Target, a DUF1064 domain-containing protein: MRANTLLALGRLKPGQMNKTETAYRDHLRALKAAGEVLDFRFEAITLKLAQDLRYTPDFFVLKPDGSIEFHEVKGSRAIFRDDAKAKCKMCAQLNQWATLIVVYPRRKKDGGGWEYETFEPSNLW

Starting antibody Fv: VH: EVQLVESGGGLIQPGGSLRLSCAASGLTISDYYMHWVRQAPGKGLEWVSVLDDDGDTYYADSVKGRFTISRNNSKNTLYLQMNSLRAEDTAIYYCARDVSISFDSWGQGTLVTVSS VL: DIQMTQSPSSVSASVGDRVTITCRASQGIAFLLAWYQQKPGKAPQLLIYAANTLQSGVPPRFSGSGSGTDFTLTITSLQPEDFASYYCQQSYGRYPYTFGGGTKVEIK

H: and L: mark the antibody's heavy and light chains, each numbered sequentially; unprefixed residues are the target's. The site spans strands bearing Asp39, Arg41, Phe60 and Ile68, a helix bearing Arg29 and Lys32, and loops including Asn4 to Pro14, Ala44, Ile45 and Trp97. All structures and effects described here are a model's predictions, unverified by experiment.

## Mutant 1

Q: What does L:p.Asn52Arg do in CDR-L2?

A: Predicted affinity is about the same, so the starting design remains the parent, the best design so far. Asparagine only grazes Leu6, and the longer arginine finds no steady partner as the pose shifts.

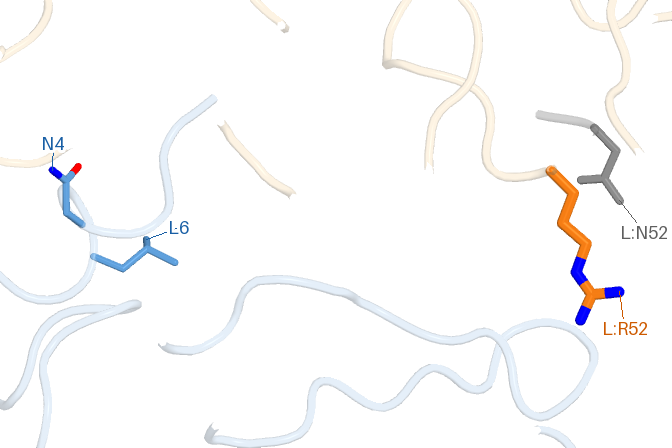
L:p.Asn52Arg near Asn4 and Leu6, with the old side chain gray, the new one orange and target residues blue. Each close-up shows one of several predicted models, with close polar atoms joined by dashes; the description keeps to bonds found in a majority of the models.

## Mutant 2

Q: How does the neighboring change L:p.Thr53Met fare?

A: The mutant is predicted to bind better and becomes the parent. Threonine has no steady contact, whereas methionine, in a shifted pose, lies against Lys48 and Arg54. Its greater reach probably finds their hydrocarbon stems.

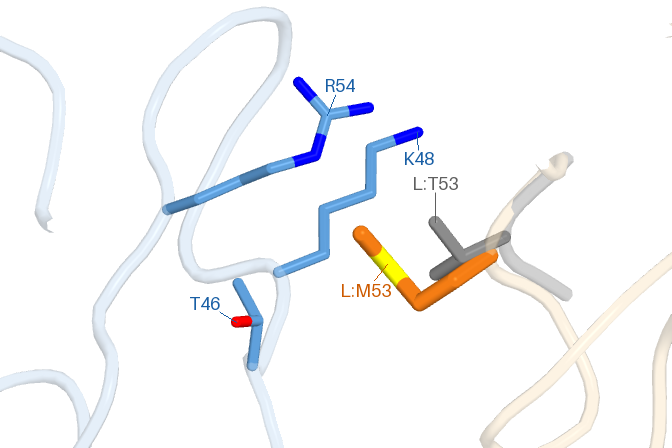
L:p.Thr53Met near Thr46, Lys48 and Arg54, with the old binder overlaid on the new pose.

## Mutant 3

Q: What follows from H:p.Ile101Phe in CDR-H3?

A: Predicted affinity is higher, and the change is kept. Both side chains nestle against Arg41, Ala44 and Phe60, but an aromatic ring may fill that space better. The pose shifts, sacrificing hydrogen bonds from H:Ser100 to Ala44 and L:Tyr95 to Arg41, plus L:Met53's contact with Lys48.

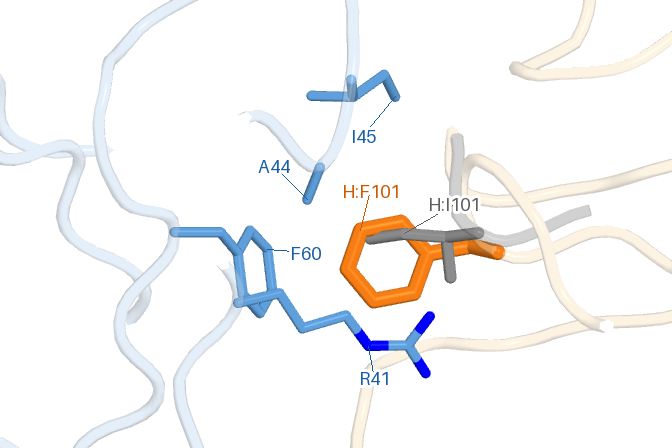
H:p.Ile101Phe among Arg41, Ala44, Ile45 and Phe60.

## Mutant 4

Q: What is the effect of H:p.Tyr33Trp + H:p.Asp104Leu + L:p.Gly93Tyr?

A: This is expected to be a far weaker binder, and the parent stays. In CDR-H1, H:Tyr33 hydrogen-bonds to Asp39 and the Phe40 backbone; tryptophan lacks its hydroxyl and only rests against Arg41. L:Tyr97 also loses its hydrogen bond to Arg41 as the pose shifts. Neither H:Asp104 nor its replacement makes steady contact, and L:Tyr93 loses glycine's faint touch on Leu62. The missing hydrogen bonds are plausible causes, but no change is isolated.

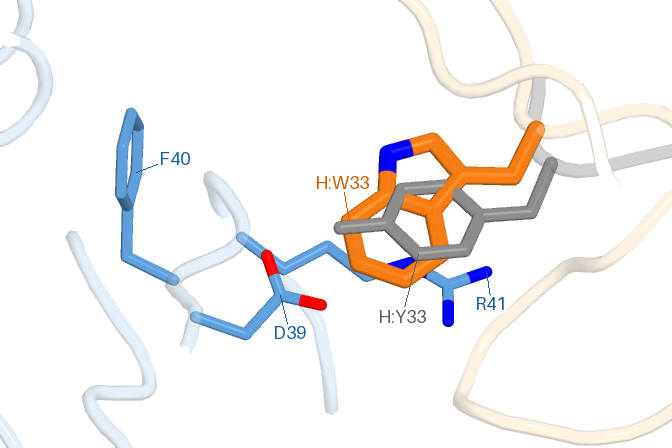
H:p.Tyr33Trp beside Asp39, Phe40 and Arg41.

## Mutant 5

Q: What happens with L:p.Tyr92Leu in CDR-L3?

A: Predicted binding is essentially unchanged, and tyrosine stays. It hydrogen-bonds to the Gly66 backbone and leans on Ile68, while leucine merely brushes Leu62 and Ile68. The contacts do not explain why this loss is tolerated.

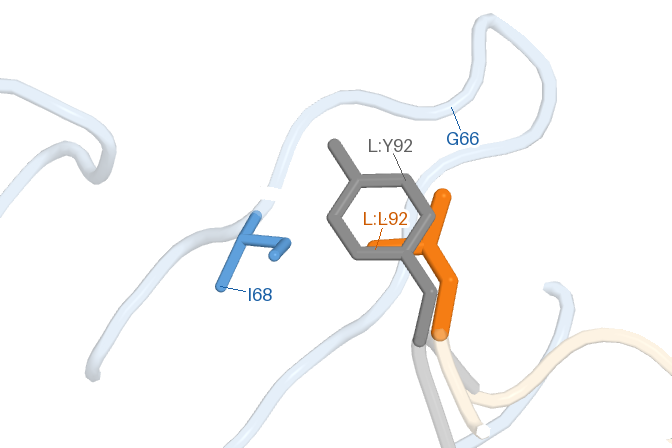
L:p.Tyr92Leu beside Gly66 and Ile68.

## Mutant 6

Q: How does H:p.Tyr33Trp + H:p.Tyr58Arg + L:p.Tyr49Phe compare with the parent?

A: It is predicted to bind worse and is dropped. Tryptophan again forfeits the hydrogen bonds to Asp39 and Phe40, a likely cost. In CDR-H2, H:Tyr58 skims Lys32 and Leu38, and arginine skims only Leu38. In the framework, L:Phe49 meets Gly10, where tyrosine has no steady contact.

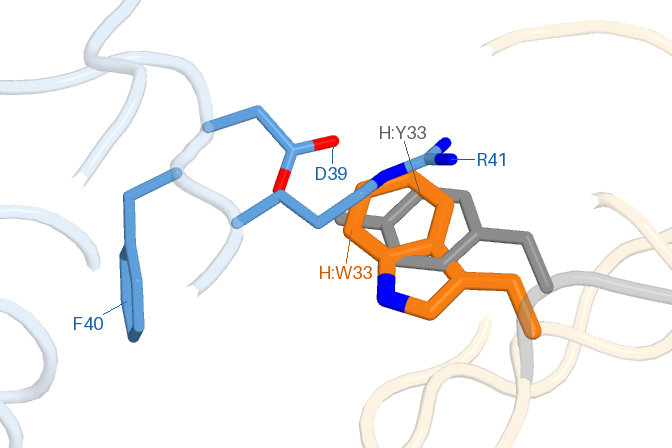
H:p.Tyr33Trp with Asp39, Phe40 and Arg41.

## Mutant 7

Q: What results from H:p.Tyr58Arg + L:p.Tyr49Phe + L:p.Met53Asn?

A: The mutant is expected to be a stronger binder, and all three changes carry forward. H:Arg58 replaces glancing contacts with a hydrogen bond to the Leu38 backbone, and L:Phe49 gains contact with Leu9. L:Asn53 trades methionine's contact with Leu7 for a hydrogen bond to the Ala8 backbone, while L:Phe31 picks up Leu7. Pairing exposed backbone with polar side chains may help, though this mutant cannot apportion credit. It also adds to the suspicion that H:Trp33 harms mutant 6.

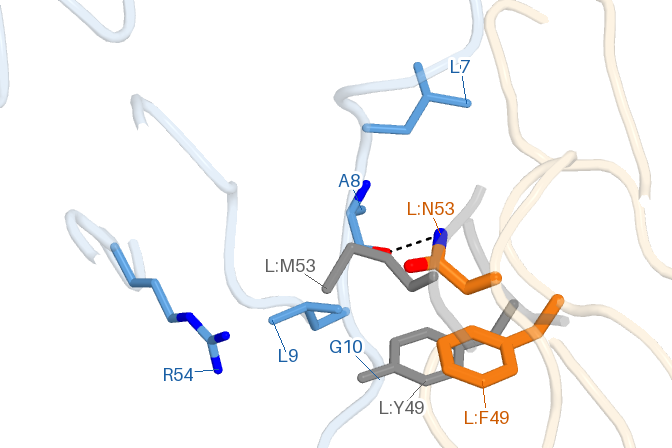
L:p.Tyr49Phe + L:p.Met53Asn near Leu7, Ala8, Leu9 and Gly10.

## Mutant 8

Q: What does H:p.Asp98Leu do in CDR-H3?

A: Predicted affinity is far lower, so aspartate stays. It forms a salt bridge with Arg41 that uncharged leucine cannot make. The mutant cannot be placed reliably on the target, so its contacts are unknown, but the charge pair appears to be an anchor.

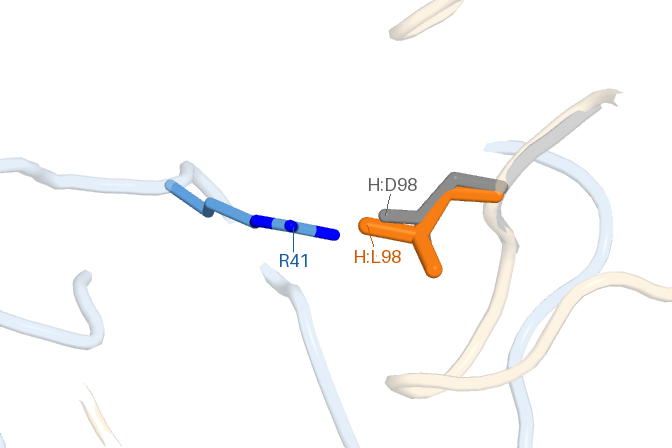
H:p.Asp98Leu beside Arg41, overlaid on the parent's pose.

## Mutant 9

Q: How does L:p.Phe31Val in CDR-L1 fare?

A: It is predicted to bind worse and is set aside. Phenylalanine spans Leu7 and Trp97; valine reaches only Trp97, suggesting it is too small for this hydrophobic patch. The pose shifts, and packing of H:Tyr33 against Asp39 and L:Phe49 against Leu9 is lost.

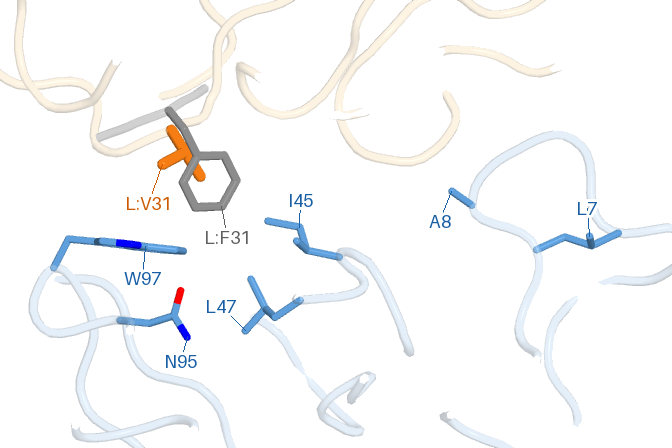
L:p.Phe31Val near Leu7, Ile45 and Trp97.

## Mutant 10

Q: What comes of the reversion L:p.Phe49Tyr?

A: Predicted affinity holds roughly level, and the parent keeps phenylalanine. Either ring sits against Leu9, and tyrosine adds a hydrogen bond to its backbone without evident benefit. Mutant 7's gain therefore probably owes more to its other changes.

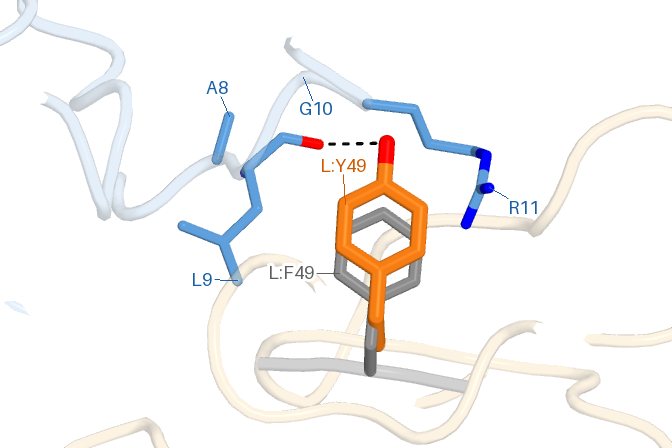
L:p.Phe49Tyr alongside Ala8, Leu9, Gly10 and Arg11.

## Mutant 11

Q: What is the effect of H:p.Val99Tyr + H:p.Ser100Asp + L:p.Asn53Leu?

A: A far weaker binder is expected, and none of the changes is kept. H:Tyr99 retains valine's contact with Arg11 and adds a backbone hydrogen bond. H:Asp100 forms a salt bridge with Arg11 and touches Ala44, but loses serine's bond to the Ala44 backbone. L:Leu53 exchanges the Ala8 hydrogen bond for contact with Leu9. Elsewhere, H:Ser102 and L:Phe49 engage Arg11, and L:Phe31 loses Leu7. Gains around a possibly mobile arginine may not repay these losses, though the contacts do not explain so large a drop.

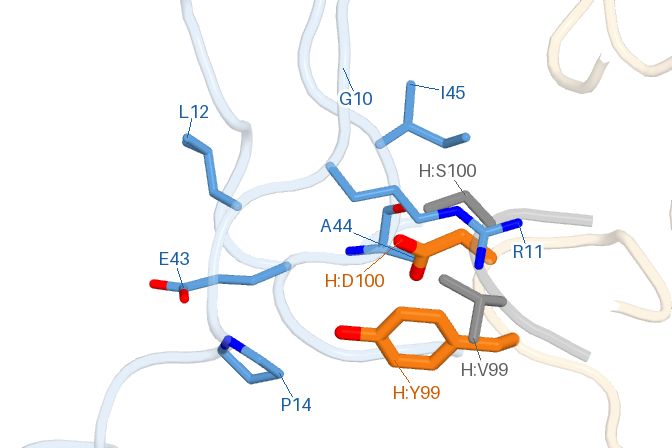
H:p.Val99Tyr + H:p.Ser100Asp near Arg11, Glu43 and Ala44.

## Mutant 12

Q: What happens with H:p.Ser100Gly?

A: The mutant is predicted to bind about as well, and serine stays. Glycine loses the Ala44 hydrogen bond and only grazes Gly10, Arg41 and Ala44, while L:Phe31 moves from Leu7 to Leu6. That bond seems dispensable, so its loss alone is unlikely to explain mutant 11.

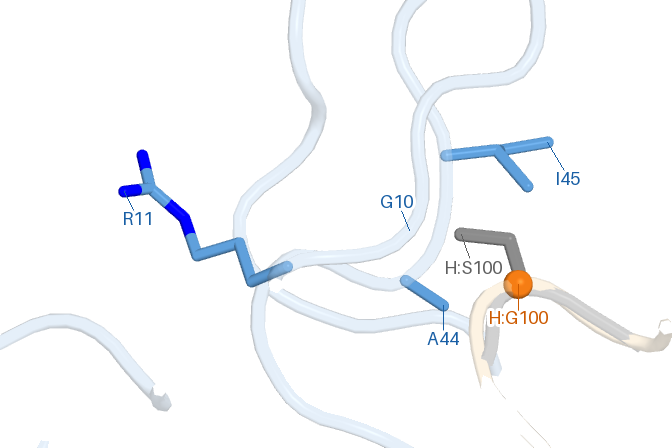
H:p.Ser100Gly near Gly10, Arg11, Ala44 and Ile45.

## Mutant 13

Q: What follows from H:p.Phe101Lys?

A: Predicted affinity is much lower, and phenylalanine is retained. Its ring fits against Arg41, Ala44 and Phe60, whereas the lysine mutant yields no trustworthy pose. A positive charge is probably unwelcome beside Arg41, in a spot that accepts nonpolar isoleucine and phenylalanine.

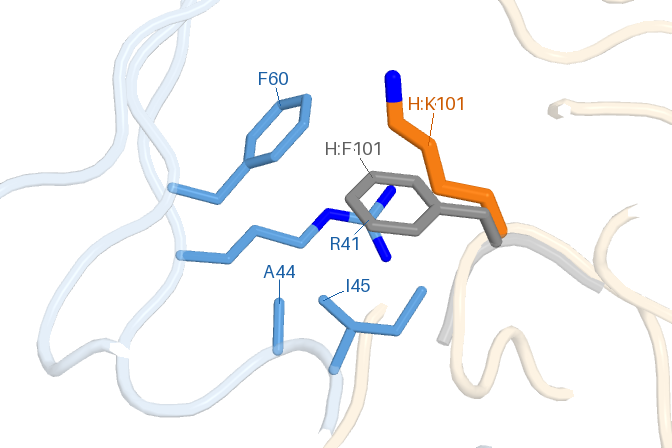
H:p.Phe101Lys among Arg41, Ala44, Ile45 and Phe60, overlaid on the parent's pose.

## Mutant 14

Q: What does L:p.Ala50Met do in CDR-L2?

A: The mutant is predicted to bind better and becomes the parent. Alanine scarcely reaches Leu7, while methionine settles against Ile45, plausibly burying more hydrophobic surface. L:Tyr92 gains packing against Leu62 and Gly66, though H:Tyr33 loses its packing against Asp39.

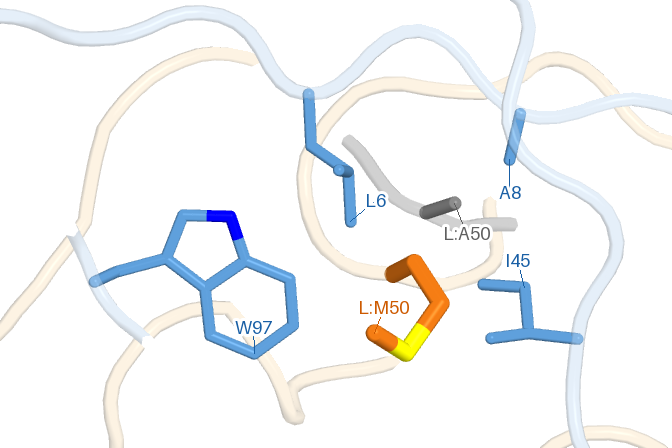
L:p.Ala50Met near Leu6, Ala8, Ile45 and Trp97.

## The resulting design

Mutant 14 is the best overall, carrying H:p.Tyr58Arg + H:p.Ile101Phe + L:p.Tyr49Phe + L:p.Ala50Met + L:p.Thr53Asn. It is expected to be a far stronger binder than the starting design, with moderate confidence in its modelled interface.

Its sequence: VH: EVQLVESGGGLIQPGGSLRLSCAASGLTISDYYMHWVRQAPGKGLEWVSVLDDDGDTRYADSVKGRFTISRNNSKNTLYLQMNSLRAEDTAIYYCARDVSFSFDSWGQGTLVTVSS VL: DIQMTQSPSSVSASVGDRVTITCRASQGIAFLLAWYQQKPGKAPQLLIFMANNLQSGVPPRFSGSGSGTDFTLTITSLQPEDFASYYCQQSYGRYPYTFGGGTKVEIK

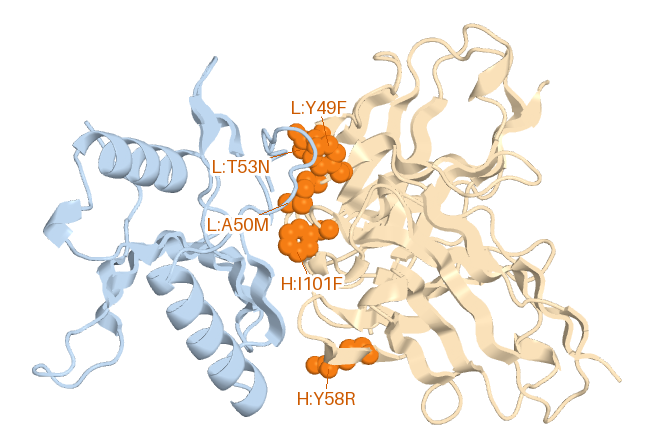
The final complex, with the target pale blue, the binder pale orange and side chains that differ from the start as orange spheres.

The predictions favor an interface built around Arg41, with a carboxylate at H:98, a nonpolar, preferably aromatic side chain at H:101, and probably tyrosine at H:33 to bond with Asp39 and Phe40. They also favor a large hydrophobic residue at L:31 against Trp97 and methionine at L:50 against Ile45. H:Arg58 and L:Asn53 belong to a favorable combination, but neither shows a steady contact in the final model. H:Asp52, H:Asp54 and H:Asp56 pair with the helix's Arg29 and Lys32, although their importance is untested.

L:49, L:52, L:92 and H:100 each tolerate the single change tried. The predictions argue against leucine at H:98, lysine at H:101, a small residue at L:31 and probably tryptophan at H:33, and against assuming that extra contacts with Arg11 make a better binder.